How can an antibody hold a surface where greasy and charged side chains lie side by side? This site on the KEOPS complex Pcc1-like subunit from a Thermoproteota archaeon places leucine, proline and isoleucine near an arginine and two adjacent aspartates. Burying nonpolar groups is generally favorable, but polar groups that lose their water need new hydrogen-bond partners.

The target sequence: MEVTLSITIRIEGERSLIERIRNALLPDFISTILDDNVEIRGRKAVWKINLAAETISRLRAITNSMLRAISLALEIENILEGMEKDLNNKLNK

The starting antibody Fv: VH: QVQLVQSGAEVKKPGASVKVSCKASGYNFLERVLVWVRQAPGQGLEWMGDLDLDDGKTFYSENFKGRVTMTRDTSTSTVYMELSSLRSEDTAVYYCARKYSNSPRFAHWGQGTLVTVSS VL: DIQMTQSPSSLSASVGDRVTITCQASQDISFYLSWYQQKPGKAPKLLIYYALALEDGVPSRFSGSGSGQDYTLTISSLQPEDFATYYCLQHKNNLTTFGQGTKLEIK

The two are predicted to dock like this:
């Protein structure tokens, strides 16, 4: 029996943040994802990432890899925001 | 394996209409959009429009809006492109292709249909 | 509208050469770009999608690179069967625009 399994990862947030993390991540996942879409909603954006595989094991592996990458990208953005805030405070001293 | 087979060559007079068919065999759940592209002799490729095979929604190039109609027959797995008010500059090879929904991945192409418009 | 400009319009190269063809978009197309090869009398054949990914069954001598507005197709060691016209295609915001094509002549 042959089946195709798919999931969609949906990430919603501030537009510039979504665009930055997509630009950072997409080159590493281009051959892994099925396709993607970014829908702009004013100052917000929704990034939908479609993944597909013929086995649950394969789908779980690529999904987990993508989720780990997203988590890291968001953590880096949070650190950079904190560093920018610290720098601005020092300059305004 | 997805294959796209198009209808045969057509010769039309200016002012007439032409209807080109594109029949899919095989199934790829992920290639949900059928695209029409044409190529005039010695020229580049020109996008005409998309038809979503799941819901039948169409999105036409502004260059053809008002003259092009794309339809589907789900019972025969066939899509049709009709171009009206033909002019000599509509002489071209017309291709259908299938792609992933939001991807620039046009993975499967029909063999092309030559449409000649002459008086 | 997003316009696509390919360079060069044509070129000649020898078997074994490294060849590059470029496409420049009038605005950021965010990797929504693909490359196609077309031989006379035949339909286009997909080579590279999402700017970077090699389509299954396409020889590894073909590669894609770029981001933003500037994208490149590279053939690392030109073969006789690579004589063809090459097109880029952008598909951002469900609008499709082809580049004007690059005719690659061998020798």
């Amino acid at each position: 029996m042959e089946v195709t399994l798919s999931i969609t990862i949906r990430i919603e947030g501030e537009r510039s943040l979504i665009e930055r993390i997509r630009n950072a991540l997409l080159p590493d996942f281009i051959s892994t994802i099925l396709d993607d879409n970014v829908e702009i909603r004013g100052r917000k954006a929704v990034w939908k990432i479609n993944l597909a595989a013929e086995t649950i094991s394969r789908l779980r592996a690529i999904t987990n890899s993508m989720l780990r990458a997203i988590s890291l990208a968001l953590e880096i953005e949070n650190i950079l925001e904190g560093m920018e805030k610290d720098l601005n405070n020092k300059l305004n001293k | 394996q997805v294959q796209l087979v198009q209808s045969g060559a057509e010769v039309k007079k200016p002012g007439a209409s032409v209807k080109v068919s594109c029949k899919a065999s095989g199934y790829n759940f992920l290639e949900r959009v059928l695209v029409w592209v044409r190529q005039a002799p010695g020229q580049g490729l020109e996008w005409m429009g998309d038809l979503d095979l799941d819901d039948g929604k169409t999105f036409y190039s502004e260059n053809f809006k008002g003259r092009v109609t794309m339809t589907r027959d789900t019972s025969t797995s066939t899509v049709y492109m009709e171009l009206s008010s033909l002019r000599s500059e509509d002489t071209a090879v017309y291709y259908c292709a299938r792609k992933y929904s939001n991807s620039p991945r046009f993975a499967h192409w029909g063999q092309g249909t030559l449409v000649t418009v002459s008086s | 509208d997003i316009q696509m400009t390919q360079s060069p319009s044509s070129l000649s190269a020898s078997v074994g050469d490294r060849v590059t063809i470029t496409c420049q978009a009038s605005q950021d197309i965010s990797f929504y770009l693909s490359w196609y090869q077309q031989k006379p009398g035949k339909a286009p054949k997909l080579l590279i999608y999402y700017a970077l990914a090699l389509e299954d069954g396409v020889p590894s001598r073909f590669s894609g690179s770029g981001s933003g507005q500037d994208y490149t197709l590279t053939i690392s060691s030109l073969q006789p069967e690579d004589f063809a016209t090459y097109y880029c295609l952008q598909h951002k915001n469900n609008l499709t625009t082809f580049g004007q094509g690059t005719k690659l002549e061998i020798k």

Numbering runs sequentially along each chain. Every structure and outcome here comes from computational prediction, with nothing measured in a laboratory. Each round mutates the best design so far, the incumbent.

## Round 1: Light-chain A53N

If the starting design acquires light-chain A53N, which way does binding move? Downward, the prediction says, so the mutation is dropped. The alanine in CDR-L2 only grazes target I30. Asparagine hydrogen-bonds to that residue's backbone and rests against target I30 and S31, while heavy-chain F29 gains contact with target T4. These added contacts do not explain the loss.

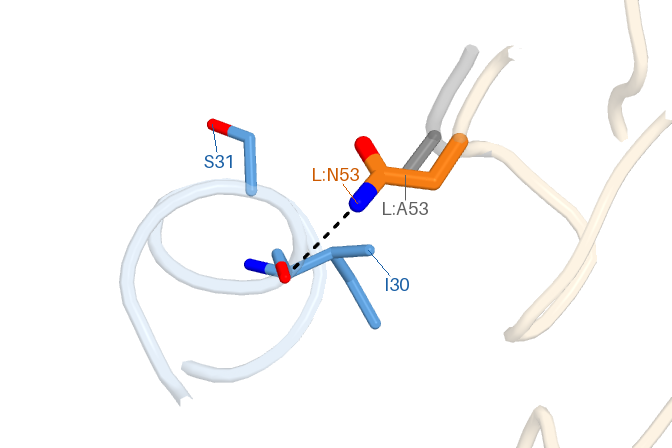
Light-chain A53N, with the old side chain in gray, the new one in orange, and target I30 and S31 in blue. In every panel, a dashed line is a polar contact in that particular model; the text counts only contacts that most of the models share.

## Round 2: Light-chain F31W

Would binding suffer with light-chain F31W? No, it is predicted to improve, and this variant becomes the incumbent. Phenylalanine in CDR-L1 lies against L26 and P27 on a target helix. Tryptophan keeps both and reaches target N23, suggesting that its larger ring system covers the helix more fully. Heavy-chain L30 also picks up target T4.

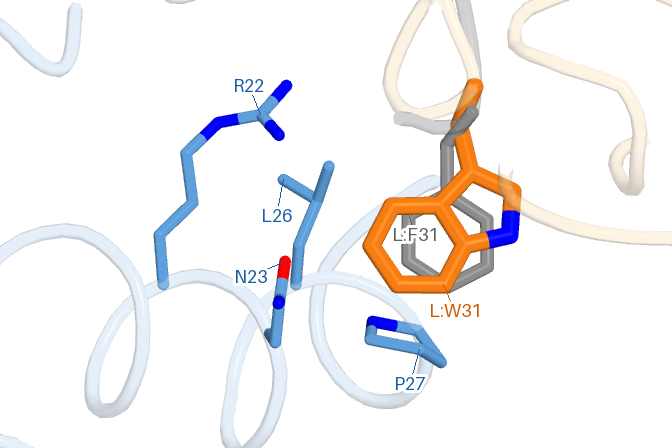
Light-chain F31W beside target R22, N23, L26 and P27.

## Round 3: Heavy-chain Y27K

Is binding preserved in the heavy-chain Y27K variant? Yes, predicted binding is essentially unchanged, and the incumbent stays. This CDR-H1 tyrosine has no lasting contact with the target, and lysine merely brushes target E2, so little seems to be at stake.

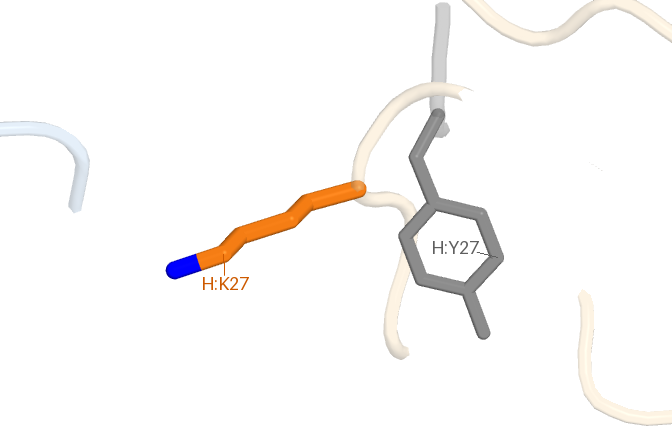
Heavy-chain Y27K, with no target residue near enough to draw.

## Round 4: Light-chain W31T

Suppose the incumbent takes on light-chain W31T: where does binding go? Sharply downward in the prediction, so tryptophan remains. Threonine hydrogen-bonds to target R22 but gives up the packing against N23, L26 and P27. Elsewhere, light-chain Y32 gains a bond to the backbone of target V38, and heavy-chain L30 loses target T4. The new hydrogen bonds apparently cannot replace a broad ring on the helix.

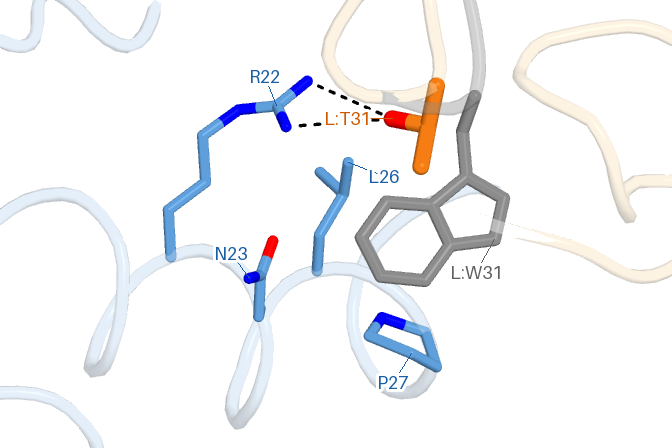
Light-chain W31T beside target R22, N23, L26 and P27.

## Round 5: Light-chain Y32R

If light-chain Y32R is made, does binding suffer? Yes, predicted binding suffers badly, and the mutation is discarded. This CDR-L1 tyrosine leans on target R22 and hydrogen-bonds to both R22 and D36, including the aspartate's backbone. The arginine variant cannot be placed reliably, so its contacts are unknown. A positive charge might suit target D36 yet be repelled by R22.

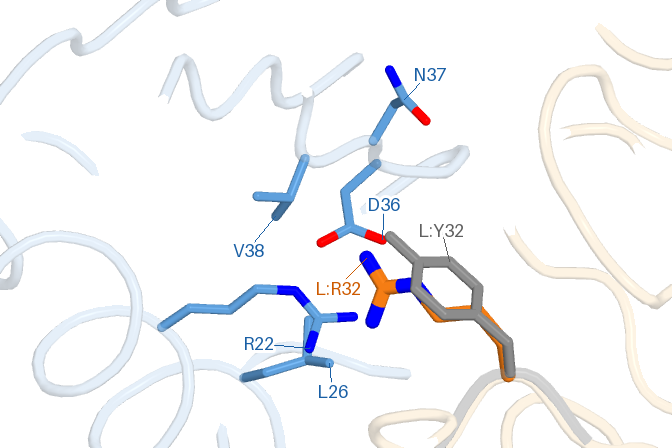
Light-chain Y32R laid onto the earlier design's pose, with target R22, L26, D36, N37 and V38.

## Round 6: A heavy-chain pair

Is binding preserved when heavy-chain Y27K and N102W arrive together? Preserved and improved, by prediction, and both are carried forward. In CDR-H3, tryptophan retains the asparagine's backbone hydrogen bond to target D35 and its packing with D35 and N37, then spreads over the target's strands to D36, K48 and N50. The lysine makes no stable contact and is neutral alone in round 3, so tryptophan probably supplies the gain.

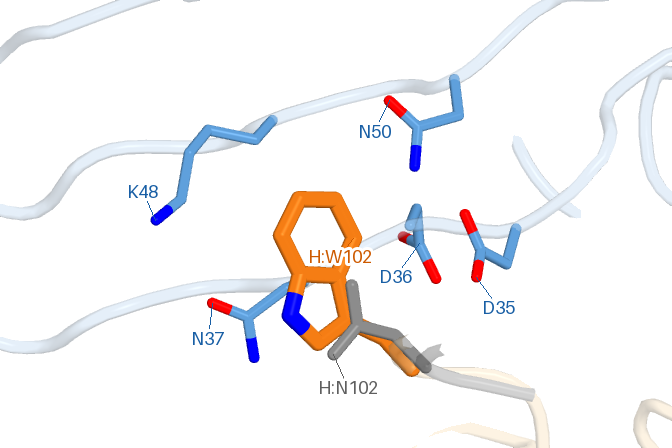
Heavy-chain N102W with target D35, D36, N37, K48 and N50.

## Round 7: Light-chain Y32H

Which direction does binding take with light-chain Y32H? It is expected to fall steeply, so tyrosine stays. Histidine still hydrogen-bonds to target R22 and D36, but loses the packing against both and the bond to the D36 backbone. Heavy-chain S103 gains contact with target D35. The smaller ring probably lacks the reach to fill this spot.

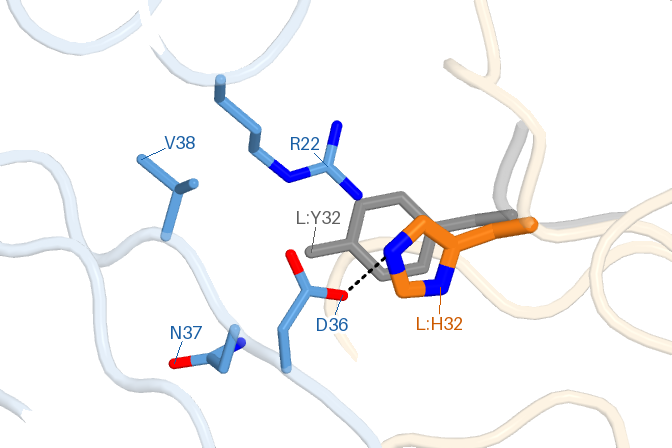
Light-chain Y32H with target R22, D36, N37 and V38.

## Round 8: Light-chain S30Y

Would light-chain S30Y hurt binding? Yes, modelled binding weakens, and serine is retained. Either residue at this CDR-L1 position bonds to target R22 through its own backbone. Tyrosine adds bulk without a new contact, and the contacts leave the decline unexplained.

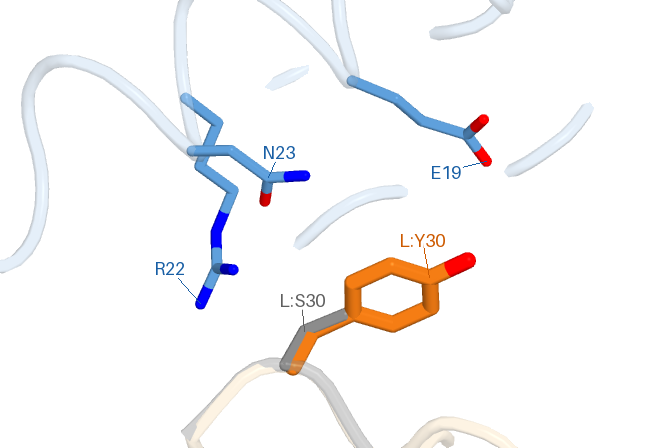
Light-chain S30Y near target E19, R22 and N23.

## Round 9: Mutations across three loops

Does binding survive heavy-chain L30M and Y100W with light-chain Y50F and L52F? It is predicted to be greatly reduced, and none is kept. In the incumbent, both heavy-chain residues touch target L34, and light-chain L52 covers target P27 and I30. Light-chain Y50, in CDR-L2, spans target L26, I30, D35 and D36, hydrogen-bonding to the side chain and backbone of D36. The variant has no trustworthy placement. Losing that tyrosine's hydroxyl is a plausible cause, but any of the four mutations could contribute.

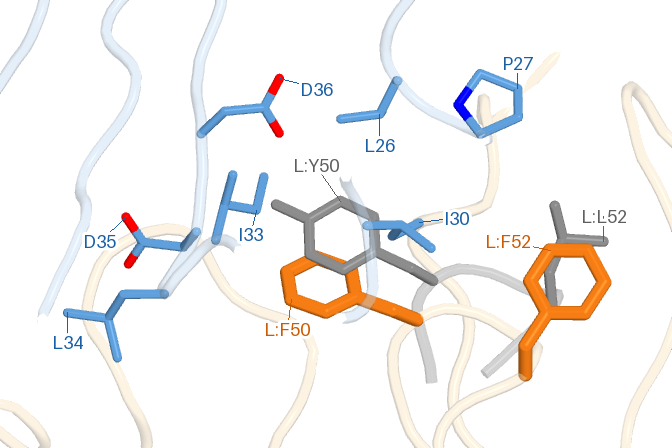
Light-chain Y50F and L52F with target residues including L26, P27, I30 and D36.

## Round 10: CDR-H1 and CDR-L1

If the incumbent acquires heavy-chain F29R and light-chain S30Y, how does binding shift? Downward, according to the prediction, so the pair is set aside. Neither residue at heavy-chain position 29 holds a contact. The tyrosine keeps the backbone bond to target R22, and this time also bonds to R15 and E19 and lies against E19. The extra contacts do not account for the result, which echoes round 8.

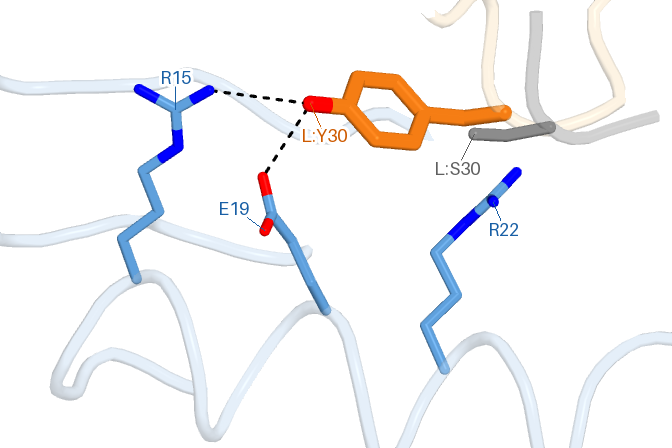
Light-chain S30Y with target R15, E19 and R22.

## Round 11: CDR-H1 and CDR-L2

Would binding suffer from heavy-chain L30F plus light-chain Y50L? Yes, it is computed to weaken, and the incumbent stands. Phenylalanine adds target S6 to the existing contacts with T4, L34 and A52. Leucine at light-chain position 50 keeps only target I30, losing the bonds to D36. Light-chain Y32 trades the backbone of target D36 for that of V38, and heavy-chain S103 gains bonds to target D35. The disruption around D36 is the likelier cause, though neither mutation is tested alone.

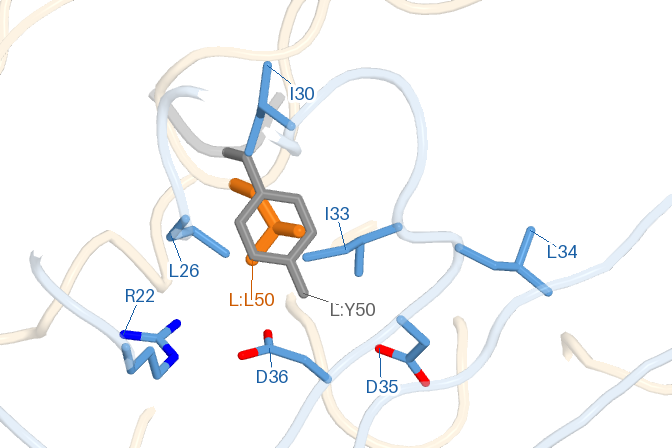
Light-chain Y50L with target residues including L26, I30, D35 and D36.

## Round 12: Light-chain W31Y

Is binding maintained with light-chain W31Y? No, predicted binding is reduced, and tryptophan stays. Like the original phenylalanine, tyrosine covers target L26 and P27 but misses N23. This supports the idea that ring size matters here.

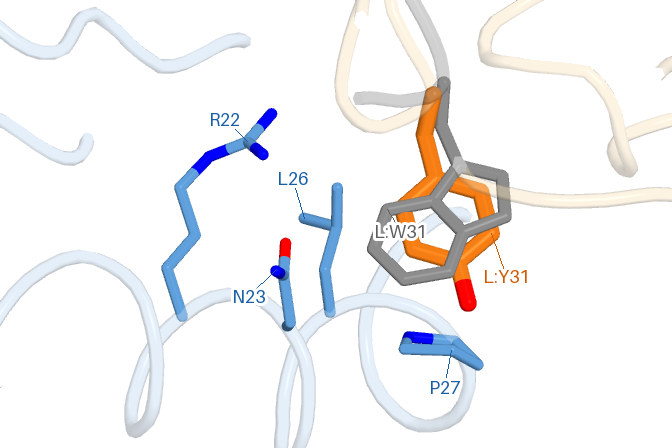
Light-chain W31Y beside target R22, N23, L26 and P27.

## Round 13: Around CDR-H3 and CDR-L2

Where does binding head with heavy-chain Y100F and S103R plus light-chain Y49R and Y50V? Far downward, in the prediction, and all are dropped. Beforehand, heavy-chain Y100 rests on target L34, while heavy-chain S103 and the light-chain framework residue Y49 only skim the target. No dependable arrangement emerges for the variant. Valine cannot reproduce the side-chain bonds from light-chain Y50 to target D36, but its effect cannot be separated from the others.

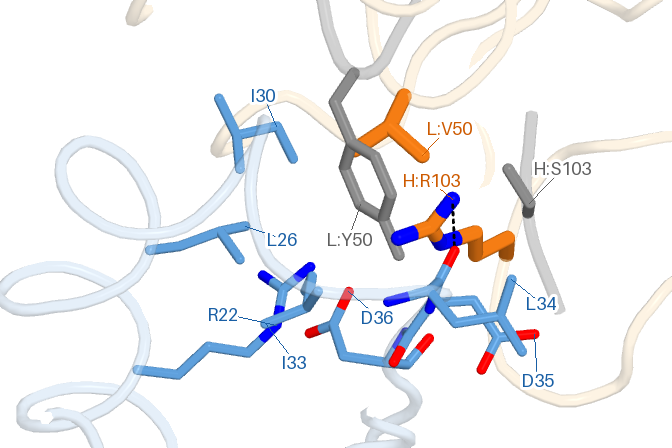
Light-chain Y50V and heavy-chain S103R with target residues including I30, L34, D35 and D36.

## Round 14: CDR-H1 and CDR-H3

If heavy-chain F29R, L34F, Y100S and S101R are made, does binding suffer? No, it is predicted to improve, and all four enter the incumbent. Serine at heavy-chain position 100 keeps the contact with target L34 and adds a hydrogen bond to D35. Heavy-chain R101 retains that position's backbone bond to target D35. Heavy-chain R29 now lightly brushes target E2, V3 and T4, while heavy-chain position 34 has no persistent contact before or after. A small hydroxyl donor beside the aspartate makes chemical sense, but the credit belongs to the group.

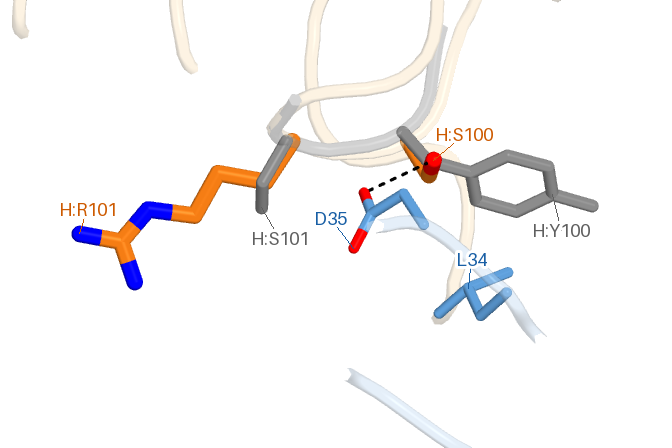
Heavy-chain Y100S and S101R with target L34 and D35.

## Round 15: CDR-H3 and CDR-L1

Is binding preserved with heavy-chain S103K and light-chain S30Q? No, modelled binding drops severely, and neither is kept. Where serine just grazes target L34 and D35, lysine bonds to the backbone of I33 and L34. Glutamine keeps the backbone bond to target R22 and adds a bond to E19. Heavy-chain R29 settles against target T4, while light-chain Y50 loses its packing with target D35. The lysine may disturb that region, but the contacts do not clearly explain so large a loss.

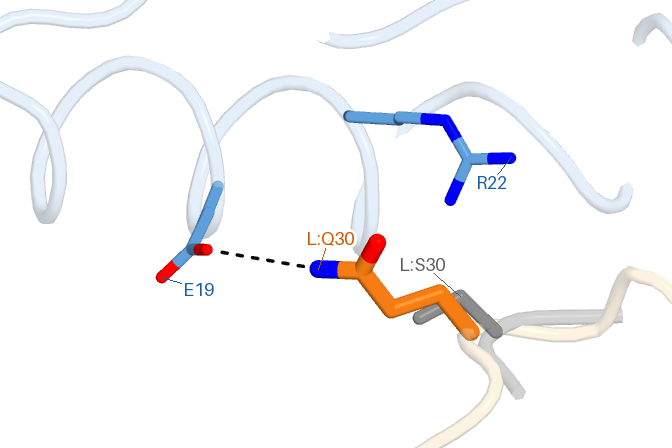
Light-chain S30Q with target E19 and R22.

## Round 16: Around CDR-H1 and CDR-L2

Given heavy-chain R29D with light-chain Y49S, Y50S and L52M, which way does binding move? Steeply downward, by prediction, so the incumbent is unchanged. The aspartate meets target T4, but the light chain's coverage shrinks. Its position 49 loses a faint contact, and its positions 50 and 52 retain only target I30, giving up the D36 bonds and packing that includes L26 and P27. These combined losses probably drive the decline.

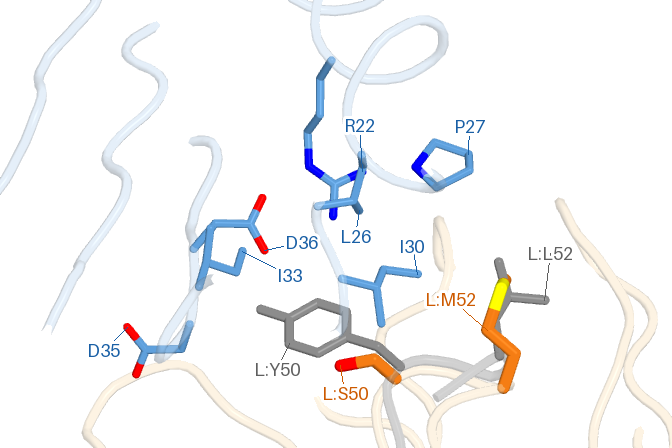
Light-chain Y50S and L52M with target residues including L26, P27, I30 and D36.

## Round 17: Light-chain S30K

Would light-chain S30K harm binding? No, it is expected to hold steady, and the incumbent keeps its serine. Lysine makes the same backbone hydrogen bond to target R22. Since a long side chain is tolerated, length alone seems unlikely to explain the tyrosine result at this position.

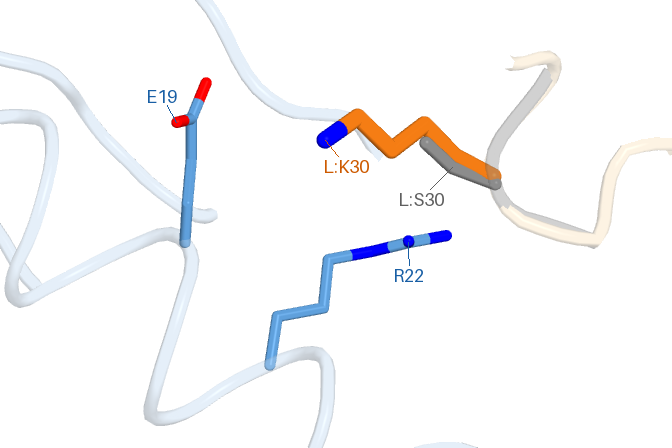
Light-chain S30K with target E19 and R22.

## The resulting design

The best design carries light-chain F31W and heavy-chain Y27K, F29R, L34F, Y100S, S101R and N102W. Its interface is modelled with confidence, and its predicted binding is far better than that of the starting design.

Its sequence: VH: QVQLVQSGAEVKKPGASVKVSCKASGKNRLERVFVWVRQAPGQGLEWMGDLDLDDGKTFYSENFKGRVTMTRDTSTSTVYMELSSLRSEDTAVYYCARKSRWSPRFAHWGQGTLVTVSS VL: DIQMTQSPSSLSASVGDRVTITCQASQDISWYLSWYQQKPGKAPKLLIYYALALEDGVPSRFSGSGSGQDYTLTISSLQPEDFATYYCLQHKNNLTTFGQGTKLEIK

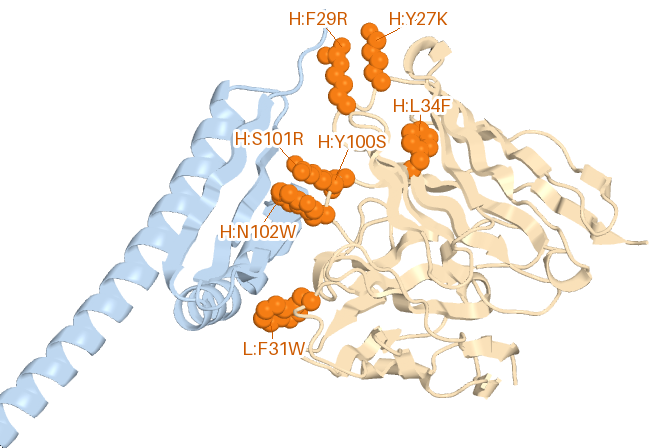
The whole final complex, with the target in pale blue, the binder in pale orange, and side chains that differ from the start as orange spheres.

## What this target wants

The predictions favor broad aromatic rings at two places: light-chain W31 on the target helix at N23, L26 and P27, and heavy-chain W102 across the target's strands. They also favor tyrosines at light-chain positions 32 and 50, which combine packing with hydrogen bonds around target R22 and D36. The evidence for light-chain Y50 comes only from combined mutations, though every variant replacing it fares worse.

In the favored design, heavy-chain S100 and the backbones of heavy-chain R101 and W102 supply hydrogen bonds to target D35. Nonpolar side chains complete the interface, with heavy-chain L30 on target T4, L34 and A52, and light-chain L52 and A53 on target I30.

The predictions argue against shrinking the light-chain rings, and against arginine at light-chain position 32, tyrosine at 30 or asparagine at 53. Extra hydrogen bonds at the edge are an unreliable route to better predicted binding, especially when packing is lost in exchange.